# Reshaping a minibinder against RuvC

The target is the bacterial crossover junction endodeoxyribonuclease RuvC.

Target sequence: MVIIGIDPGLNKLGFGLIKKDGKDFEVLDYGVIRPPSRYSFQNKLGYLHNELKKIFEKFNPEITVIEEIYVGKNLKVALKVGQVIGIAIGISFEKNTKIFLISPREVKKNIVGKGGATKEQVKFMVEKLLNIKDIKNFDESDGLAIALSYLYLEKNDLLHIR

Starting binder: MKSKEEKEAIKKVRKVIKEAPKEQNFKLALHFLVLVKFNGKEYPEYNKGLLEALLEIPESKFETKKQYKIVKKKAKELLAQ

Modelled complex:
Amino acid sequence: MVIIGIDPGLNKLGFGLIKKDGKDFEVLDYGVIRPPSRYSFQNKLGYLHNELKKIFEKFNPEITVIEEIYVGKNLKVALKVGQVIGIAIGISFEKNTKIFLISPREVKKNIVGKGGATKEQVKFMVEKLLNIKDIKNFDESDGLAIALSYLYLEKNDLLHIR
Amino acid sequence: MKSKEEKEAIKKVRKVIKEAPKEQNFKLALHFLVLVKFNGKEYPEYNKGLLEALLEIPESKFETKKQYKIVKKKAKELLAQ
């Protein structure tokens, strides 16, 4: 079973891939897609589409978890990020993955136990849960955290605990 | 005498719980319970080790008695399967 977590963003798209085919969950890959800053909005979307499609082709995830937009900050940015989410959904659908949307607050609650958790707390938990050292930045750990959140989604209430 | 896989699982849980801040141990323990559920019947000795180690975590490692009781209850339920 392969799960991809997506932290959508126009200038930085974080992703994390985890696998379960042995006795433990393992990291397959993680990183950040960064379109060139000089690209127009449309060319950034095209860049994100192409790079994300390559990742889906390489790893063939069965499950896609996408972090939802935080609308209360900047409406124009939120609308643009919504289009990045649309690209991720489109690729996920084309590849016949199961698609889940999750809020930033829910990711933090699932991984750390509180919706107001800091990025450092999220990074610590990701590193411990996946046995990784020294993740370089929060965008990388956020992608993995979103993937791990699948384990705690209401539809997969494996422990009947929230 | 415990199997190699069982001993490996016990060492993993003990190390993770020992190294983590107290406030993170509940979520770390829940992760091991989730792992047991995903393993199902495929890794019985490894799962047994995970559950035994979770049952041996002292209450002092958790922020609340409720957290401790939840982990112990779920570990006992899974071990009985």

Every structure and effect on binding here is computed from a model of the complex, not measured.

## The central helix and its neighbors

What happens when the starting binder, our first reference, takes the swaps L30F and N39L? Both sit on its second, central helix, where L30 rests on target L159 and I161, and N39 hydrogen bonds to target K20 and the K23 backbone. Predicted binding is greatly reduced, and the variant cannot be placed reliably. Leucine cannot make asparagine's side-chain hydrogen bonds, a plausible cost, though L30F may contribute.

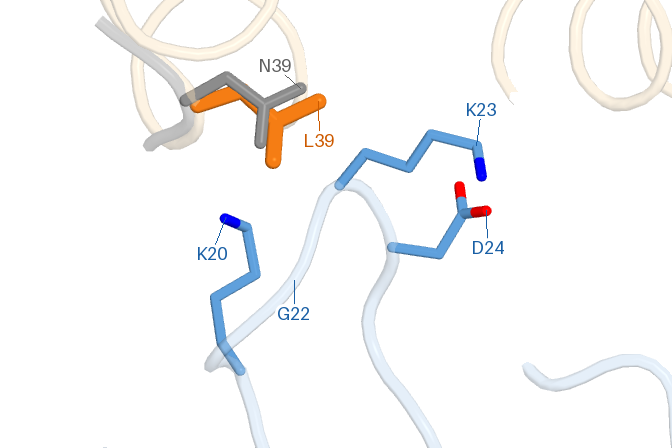
N39L laid onto the reference pose near target K20 and K23, with the old side chain gray, the new one orange and target residues blue. In every panel, a dashed line is a polar contact in that particular model; a bond that most other predictions lack is treated as absent in the text.

How about V34L with Y46R? Binder V34 touches target L151 and L159, while Y46, on the third helix, lies against target K23 and hydrogen bonds to D24. Computed binding goes down sharply, leaving the docking uncertain. Arginine might pair with D24, but it also puts a positive charge near K23 and gives up a flat packing surface.

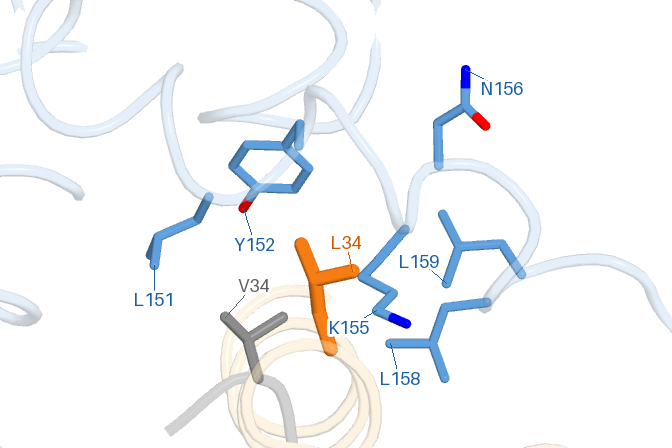
V34L beside target L151, Y152 and L159.

What do L33M, V34A, L35M and Y46H do together? Binder L33 and V34 share target L159, L35 covers target D24 and F25, and Y46 meets K23 and D24. The calculation strongly disfavors this variant. Binder M33 only grazes target L158, A34 loses L151 but gains a backbone hydrogen bond to N156, and both M35 and H46 lose D24. A salt bridge from binder E8 to target K23 also disappears, suggesting a broadly loosened interface.

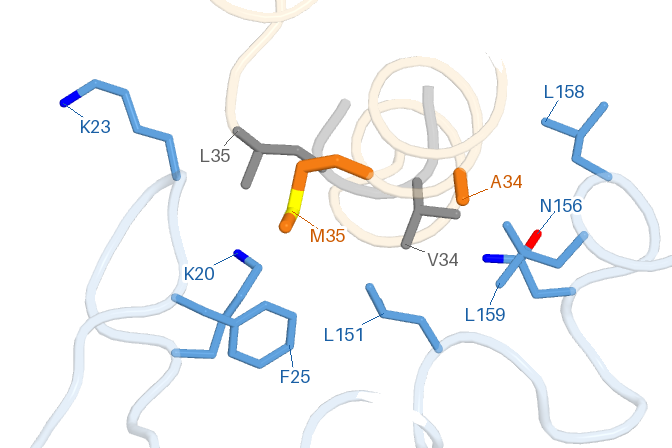
L35M and V34A with target F25, L151, N156 and L159.

Where does the set V34Y, F38Q, Y43N and K74Y lead? Binder V34 meets the target's two leucines, F38 nestles against M1, F25 and L151, and loop residue Y43 leans on G22 and K23. Binder K74, on the fourth helix, has no lasting partner. The set is predicted to be very damaging, and no dependable complex emerges. Replacing two aromatic rings with polar amides probably sacrifices useful packing.

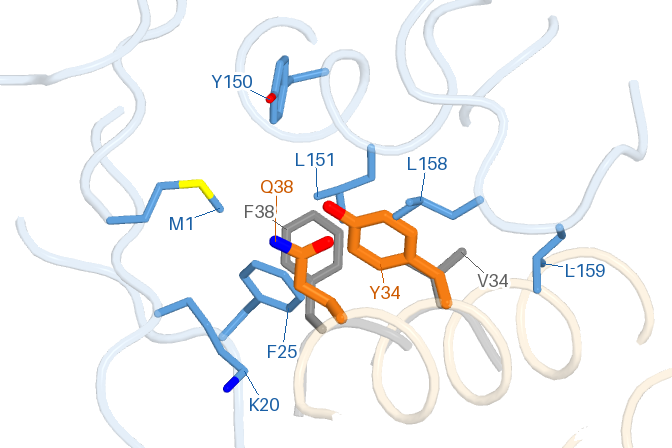
F38Q and V34Y overlaid on the reference pose near target M1, F25 and L151.

## The two ends of the central helix

What if Q24M is paired with L30W? Binder Q24, early in the central helix, touches target F124 and M125, and L30 touches L159 and I161. Predicted binding is improved, and this variant becomes the reference. Both positions keep their partners, with M24 adding target Q121 and W30 adding Y152. Methionine may suit the nonpolar F124 and M125 better than an amide does, while tryptophan offers a broader surface. Either could explain the gain.

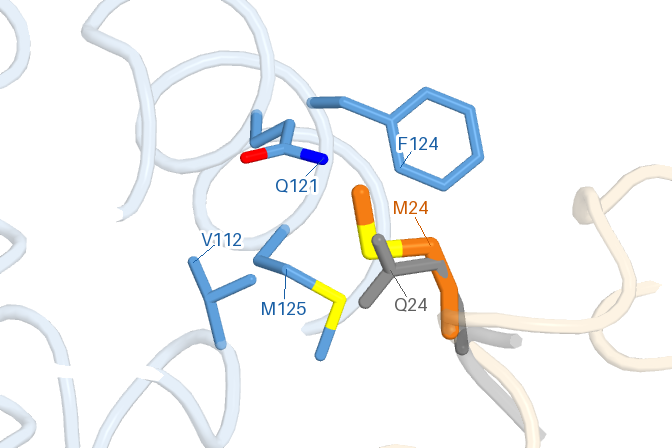
Q24M among target Q121, F124 and M125.

How does that design respond to K12R, M24L, V34N and F38L? On the binder's first helix, K12 forms a salt bridge with target D24. Binder M24 touches target Q121, F124 and M125, V34 now meets Y152, and F38 spans M1, K20, F25, L151 and L158. Computed binding goes up, so all four swaps carry forward.

R12 keeps the salt bridge and adds hydrogen bonds to the target backbone at K128 and L129. Binder N34 bonds to the target's L158 backbone, L24 retains F124 and M125, and L38 retains K20 and F25. Arginine's ability to donate several hydrogen bonds at once is an appealing explanation, although no swap is isolated.

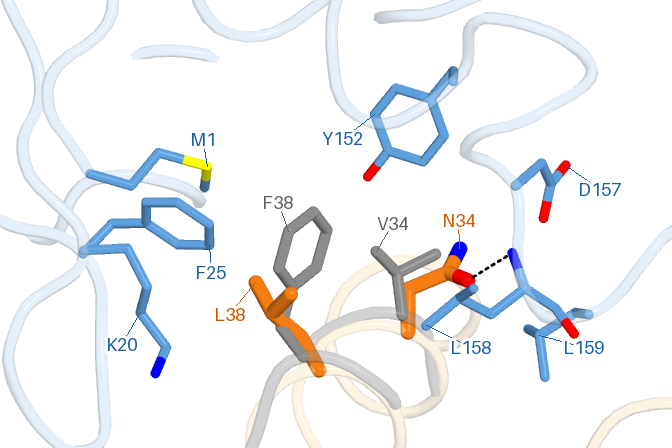
F38L and V34N with target K20, F25, Y152 and L158.

What comes of N34S and L38V? Binder N34 has its hydrogen bond to target L158 and touches L159, while L38 sits against K20 and F25. This variant is predicted to bind worse. S34 merely brushes target Y152 and L158, and V38 loses F25. Both shorter side chains seem to lack the necessary reach.

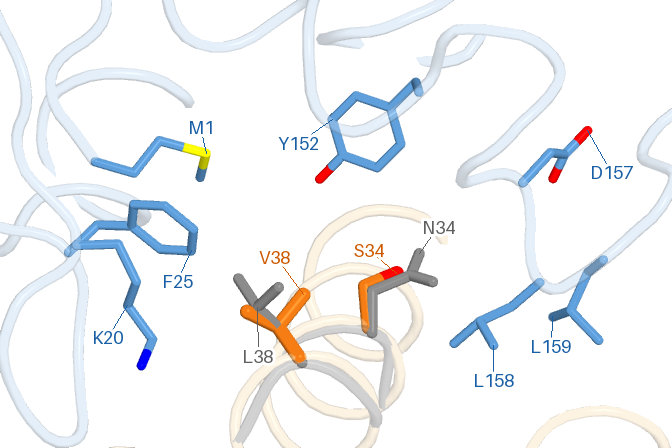
L38V and N34S near target K20, F25 and L158.

And if the swaps are N34F and K37V? Binder N34 and K37, a helical turn apart, both contact target L158 and L159. The pair is predicted to be tolerated, with essentially no change, and the reference stays. F34 lies against target L151 and L158, while V37 keeps lysine's partners. New nonpolar packing may offset the lost hydrogen bond.

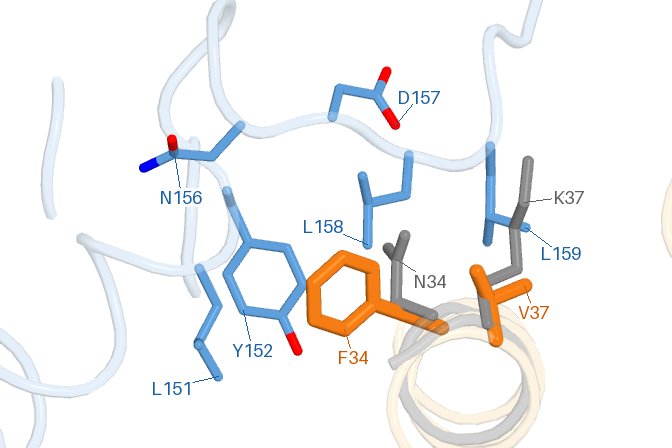
N34F and K37V alongside target L151, L158 and L159.

## Around the target helix from Q121 to L130

What is the effect of R12Y with E19L? On the binder's first helix, R12 links target D24 to the backbone of K128 and L129, and E19 forms a salt bridge with K128. Predicted binding is much reduced, with no trustworthy arrangement of the two proteins. Neither replacement is charged, so the loss of both salt bridges is a likely cause.

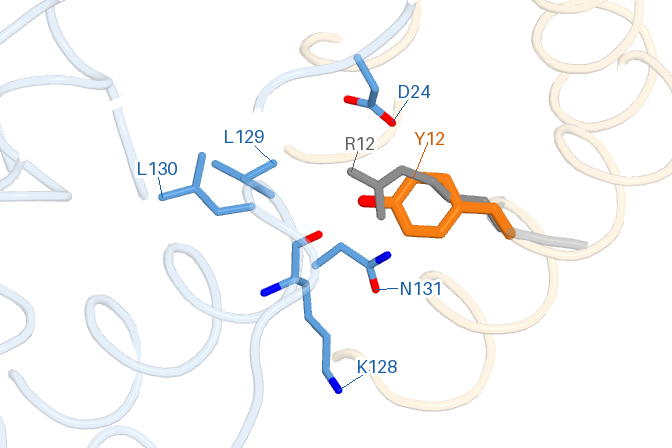
R12Y superimposed on the reference pose by target D24, K128 and L129.

How do P21G and K74L fare? Binder P21, in the loop before the central helix, rests on target F124, while K74 makes no consistent contact. The pair is heavily disfavored by the calculation, and the binder's placement becomes unclear. Glycine removes proline's ring and may loosen the loop, though an effect of K74L on the fold cannot be excluded.

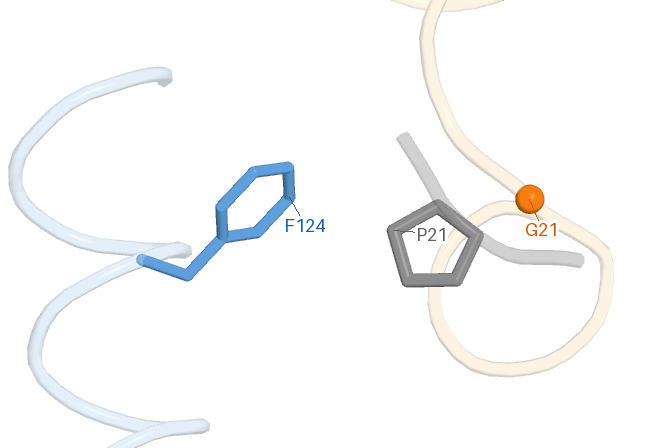
P21G next to target F124.

What follows from K27A and H31R on the central helix? Binder K27 hydrogen bonds to the target's N110 backbone and touches I111, V112 and M125. Binder H31 contacts target F25 and L129 and bonds to Y152. This variant is predicted to bind better and becomes the reference.

A27 still touches target V112 and M125, while R31 reaches the backbone of K109 and N110 and lies along L129 and Y152. The swaps may cooperate, with alanine making room as arginine takes over the backbone bonding.

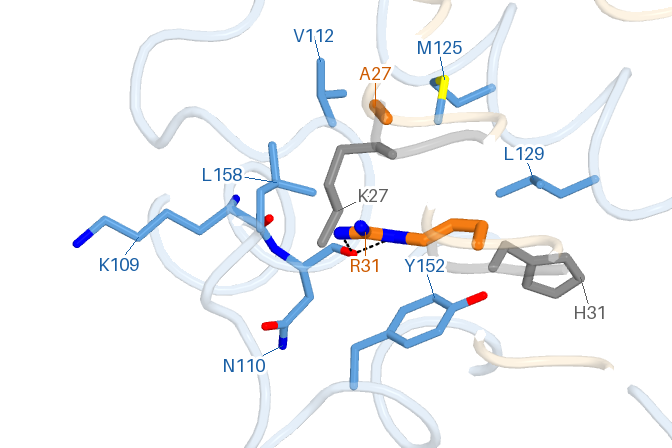
H31R and K27A with target K109, N110, V112 and Y152.

## Across the interface, from V112 to the target's K23 loop

What about R12K, A27L, L35N and Y46R? Binder R12, L35 and Y46 all converge on target D24, and A27 faces V112 and M125. Computed binding falls steeply, and the model offers no reliable complex. Lysine at 12 was compatible with earlier references, so disturbed packing at 35 and 46 or crowding at 27 may matter more, but there are no contacts to confirm this.

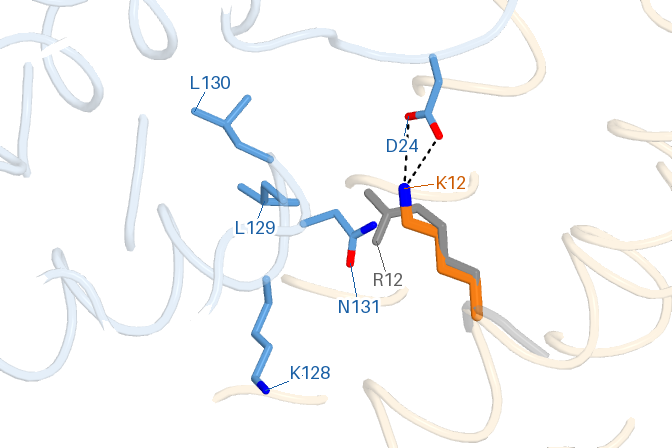
R12K near target D24, K128 and L129.

How does the binder take R12Y, A27Y, R31S and Y43S? Its R12 holds target D24 and the K128 and L129 backbone, A27 meets V112 and M125, R31 bonds to K109 and N110, and Y43 lines D21 through K23. The combination is predicted to be highly damaging and yields no convincing pose. Losing both arginines' hydrogen bonds could account for much of this.

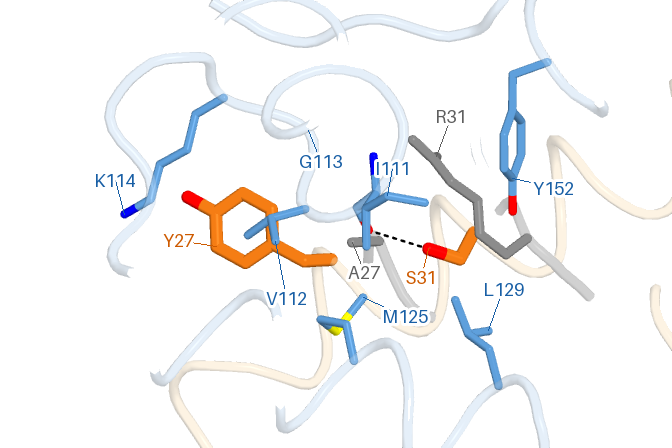
R31S and A27Y among target V112, M125, L129 and Y152.

What do L28V and L38A change? On the central helix, L28 sits against target M125 and L129, and L38 now touches F25 and L151. Predicted binding is reduced. V28 keeps only M125, while A38 loses both partners and just skims target K20. As with L38V, the smaller side chains probably leave nonpolar surface uncovered.

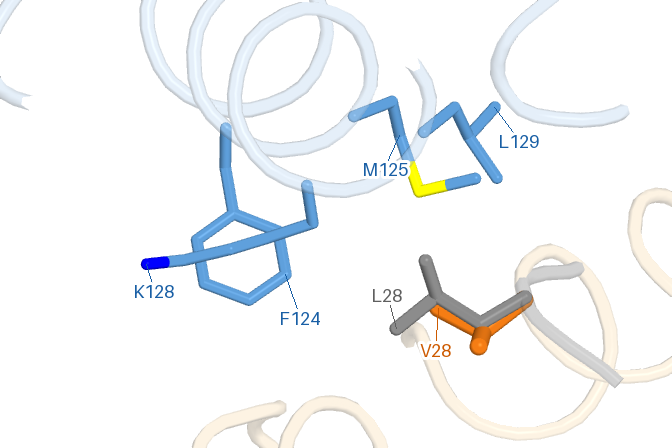
L28V facing target M125 and L129.

What results from P21V, F26V, A27Y and R31E? Binder P21 touches target F124, F26 now has no regular partner, A27 meets V112 and M125, and R31 bonds to the K109 and N110 backbone. The variant is predicted to bind far worse, with its position unresolved. Glutamate cannot donate hydrogen bonds to backbone carbonyls as arginine does, and tyrosine may be too bulky at 27.

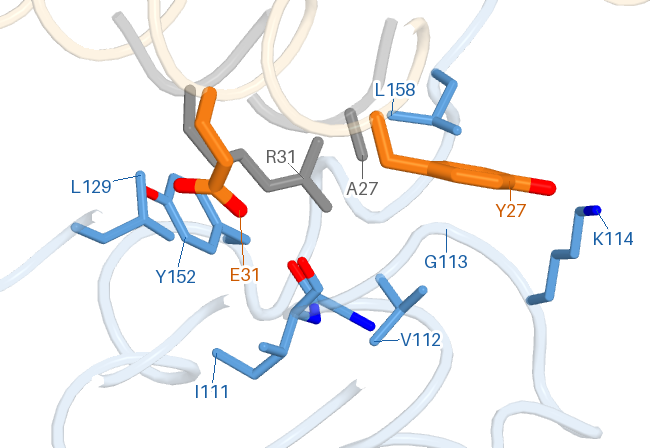
R31E and A27Y laid onto the reference pose near target N110, V112 and Y152.

How does R12V play out with Y43D? Binder R12 ties target D24 to the K128 and L129 backbone, while Y43 bonds to the D21 backbone and covers G22 and K23. Computed binding goes down a long way. V12 has no persistent target contact, although D43 bonds to the K23 backbone. Binder L24, L28 and L35 each lose a partner too, suggesting that the new bond cannot make up for the missing arginine and aromatic ring.

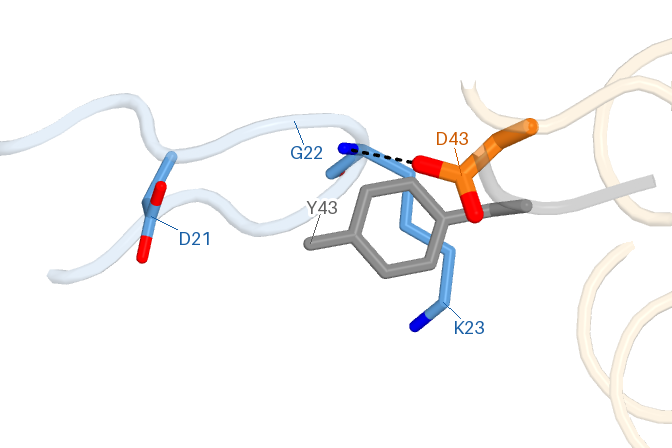
Y43D beside target D21, G22 and K23.

## What RuvC wants from a binder

The best design is the reference established by K27A and H31R. It carries K12R, Q24L, K27A, L30W, H31R, V34N and F38L, and is predicted to bind far better than the start.

Its sequence: MKSKEEKEAIKRVRKVIKEAPKELNFALAWRFLNLVKLNGKEYPEYNKGLLEALLEIPESKFETKKQYKIVKKKAKELLAQ

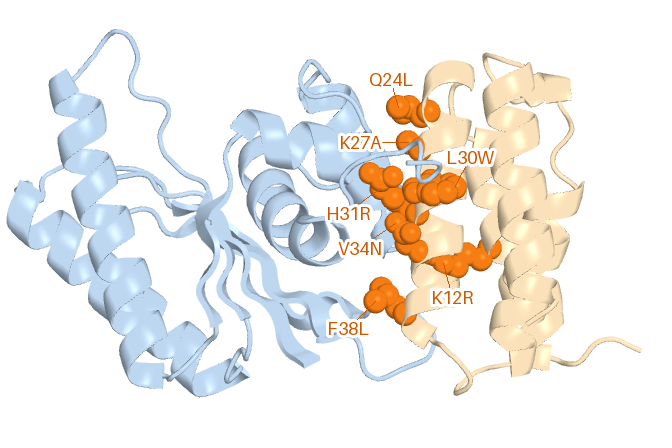
The whole final complex, with the target pale blue, the binder pale orange and side chains that differ from the start as orange spheres.

The predictions favor a central helix with substantial nonpolar side chains. Binder L24 and L28, helped by P21, cover target F124, M125 and L129, while binder L35 and L38 gather around target F25. A small residue appears to suit position 27 when arginine occupies 31. Binder W30 ends up bonding to target H160, and position 34 looks adaptable, accepting asparagine or, alongside K37V, phenylalanine.

Around this core, the calculations favor long hydrogen-bond donors that reach the target's backbone, namely R12 and R31. The best design also preserves salt bridges from binder E8 and E19 to target K23 and K128, and holds the target stretch from K20 to D24 with N39, Y43 and Y46.

The disfavored variants include those that shorten the leucines at 28 and 38, remove the arginines, enlarge A27, or replace P21, N39 or the two tyrosines. Because every variant combines swaps, these are inferred preferences: keep the nonpolar patches covered, and surround them with polar side chains long enough to reach their partners.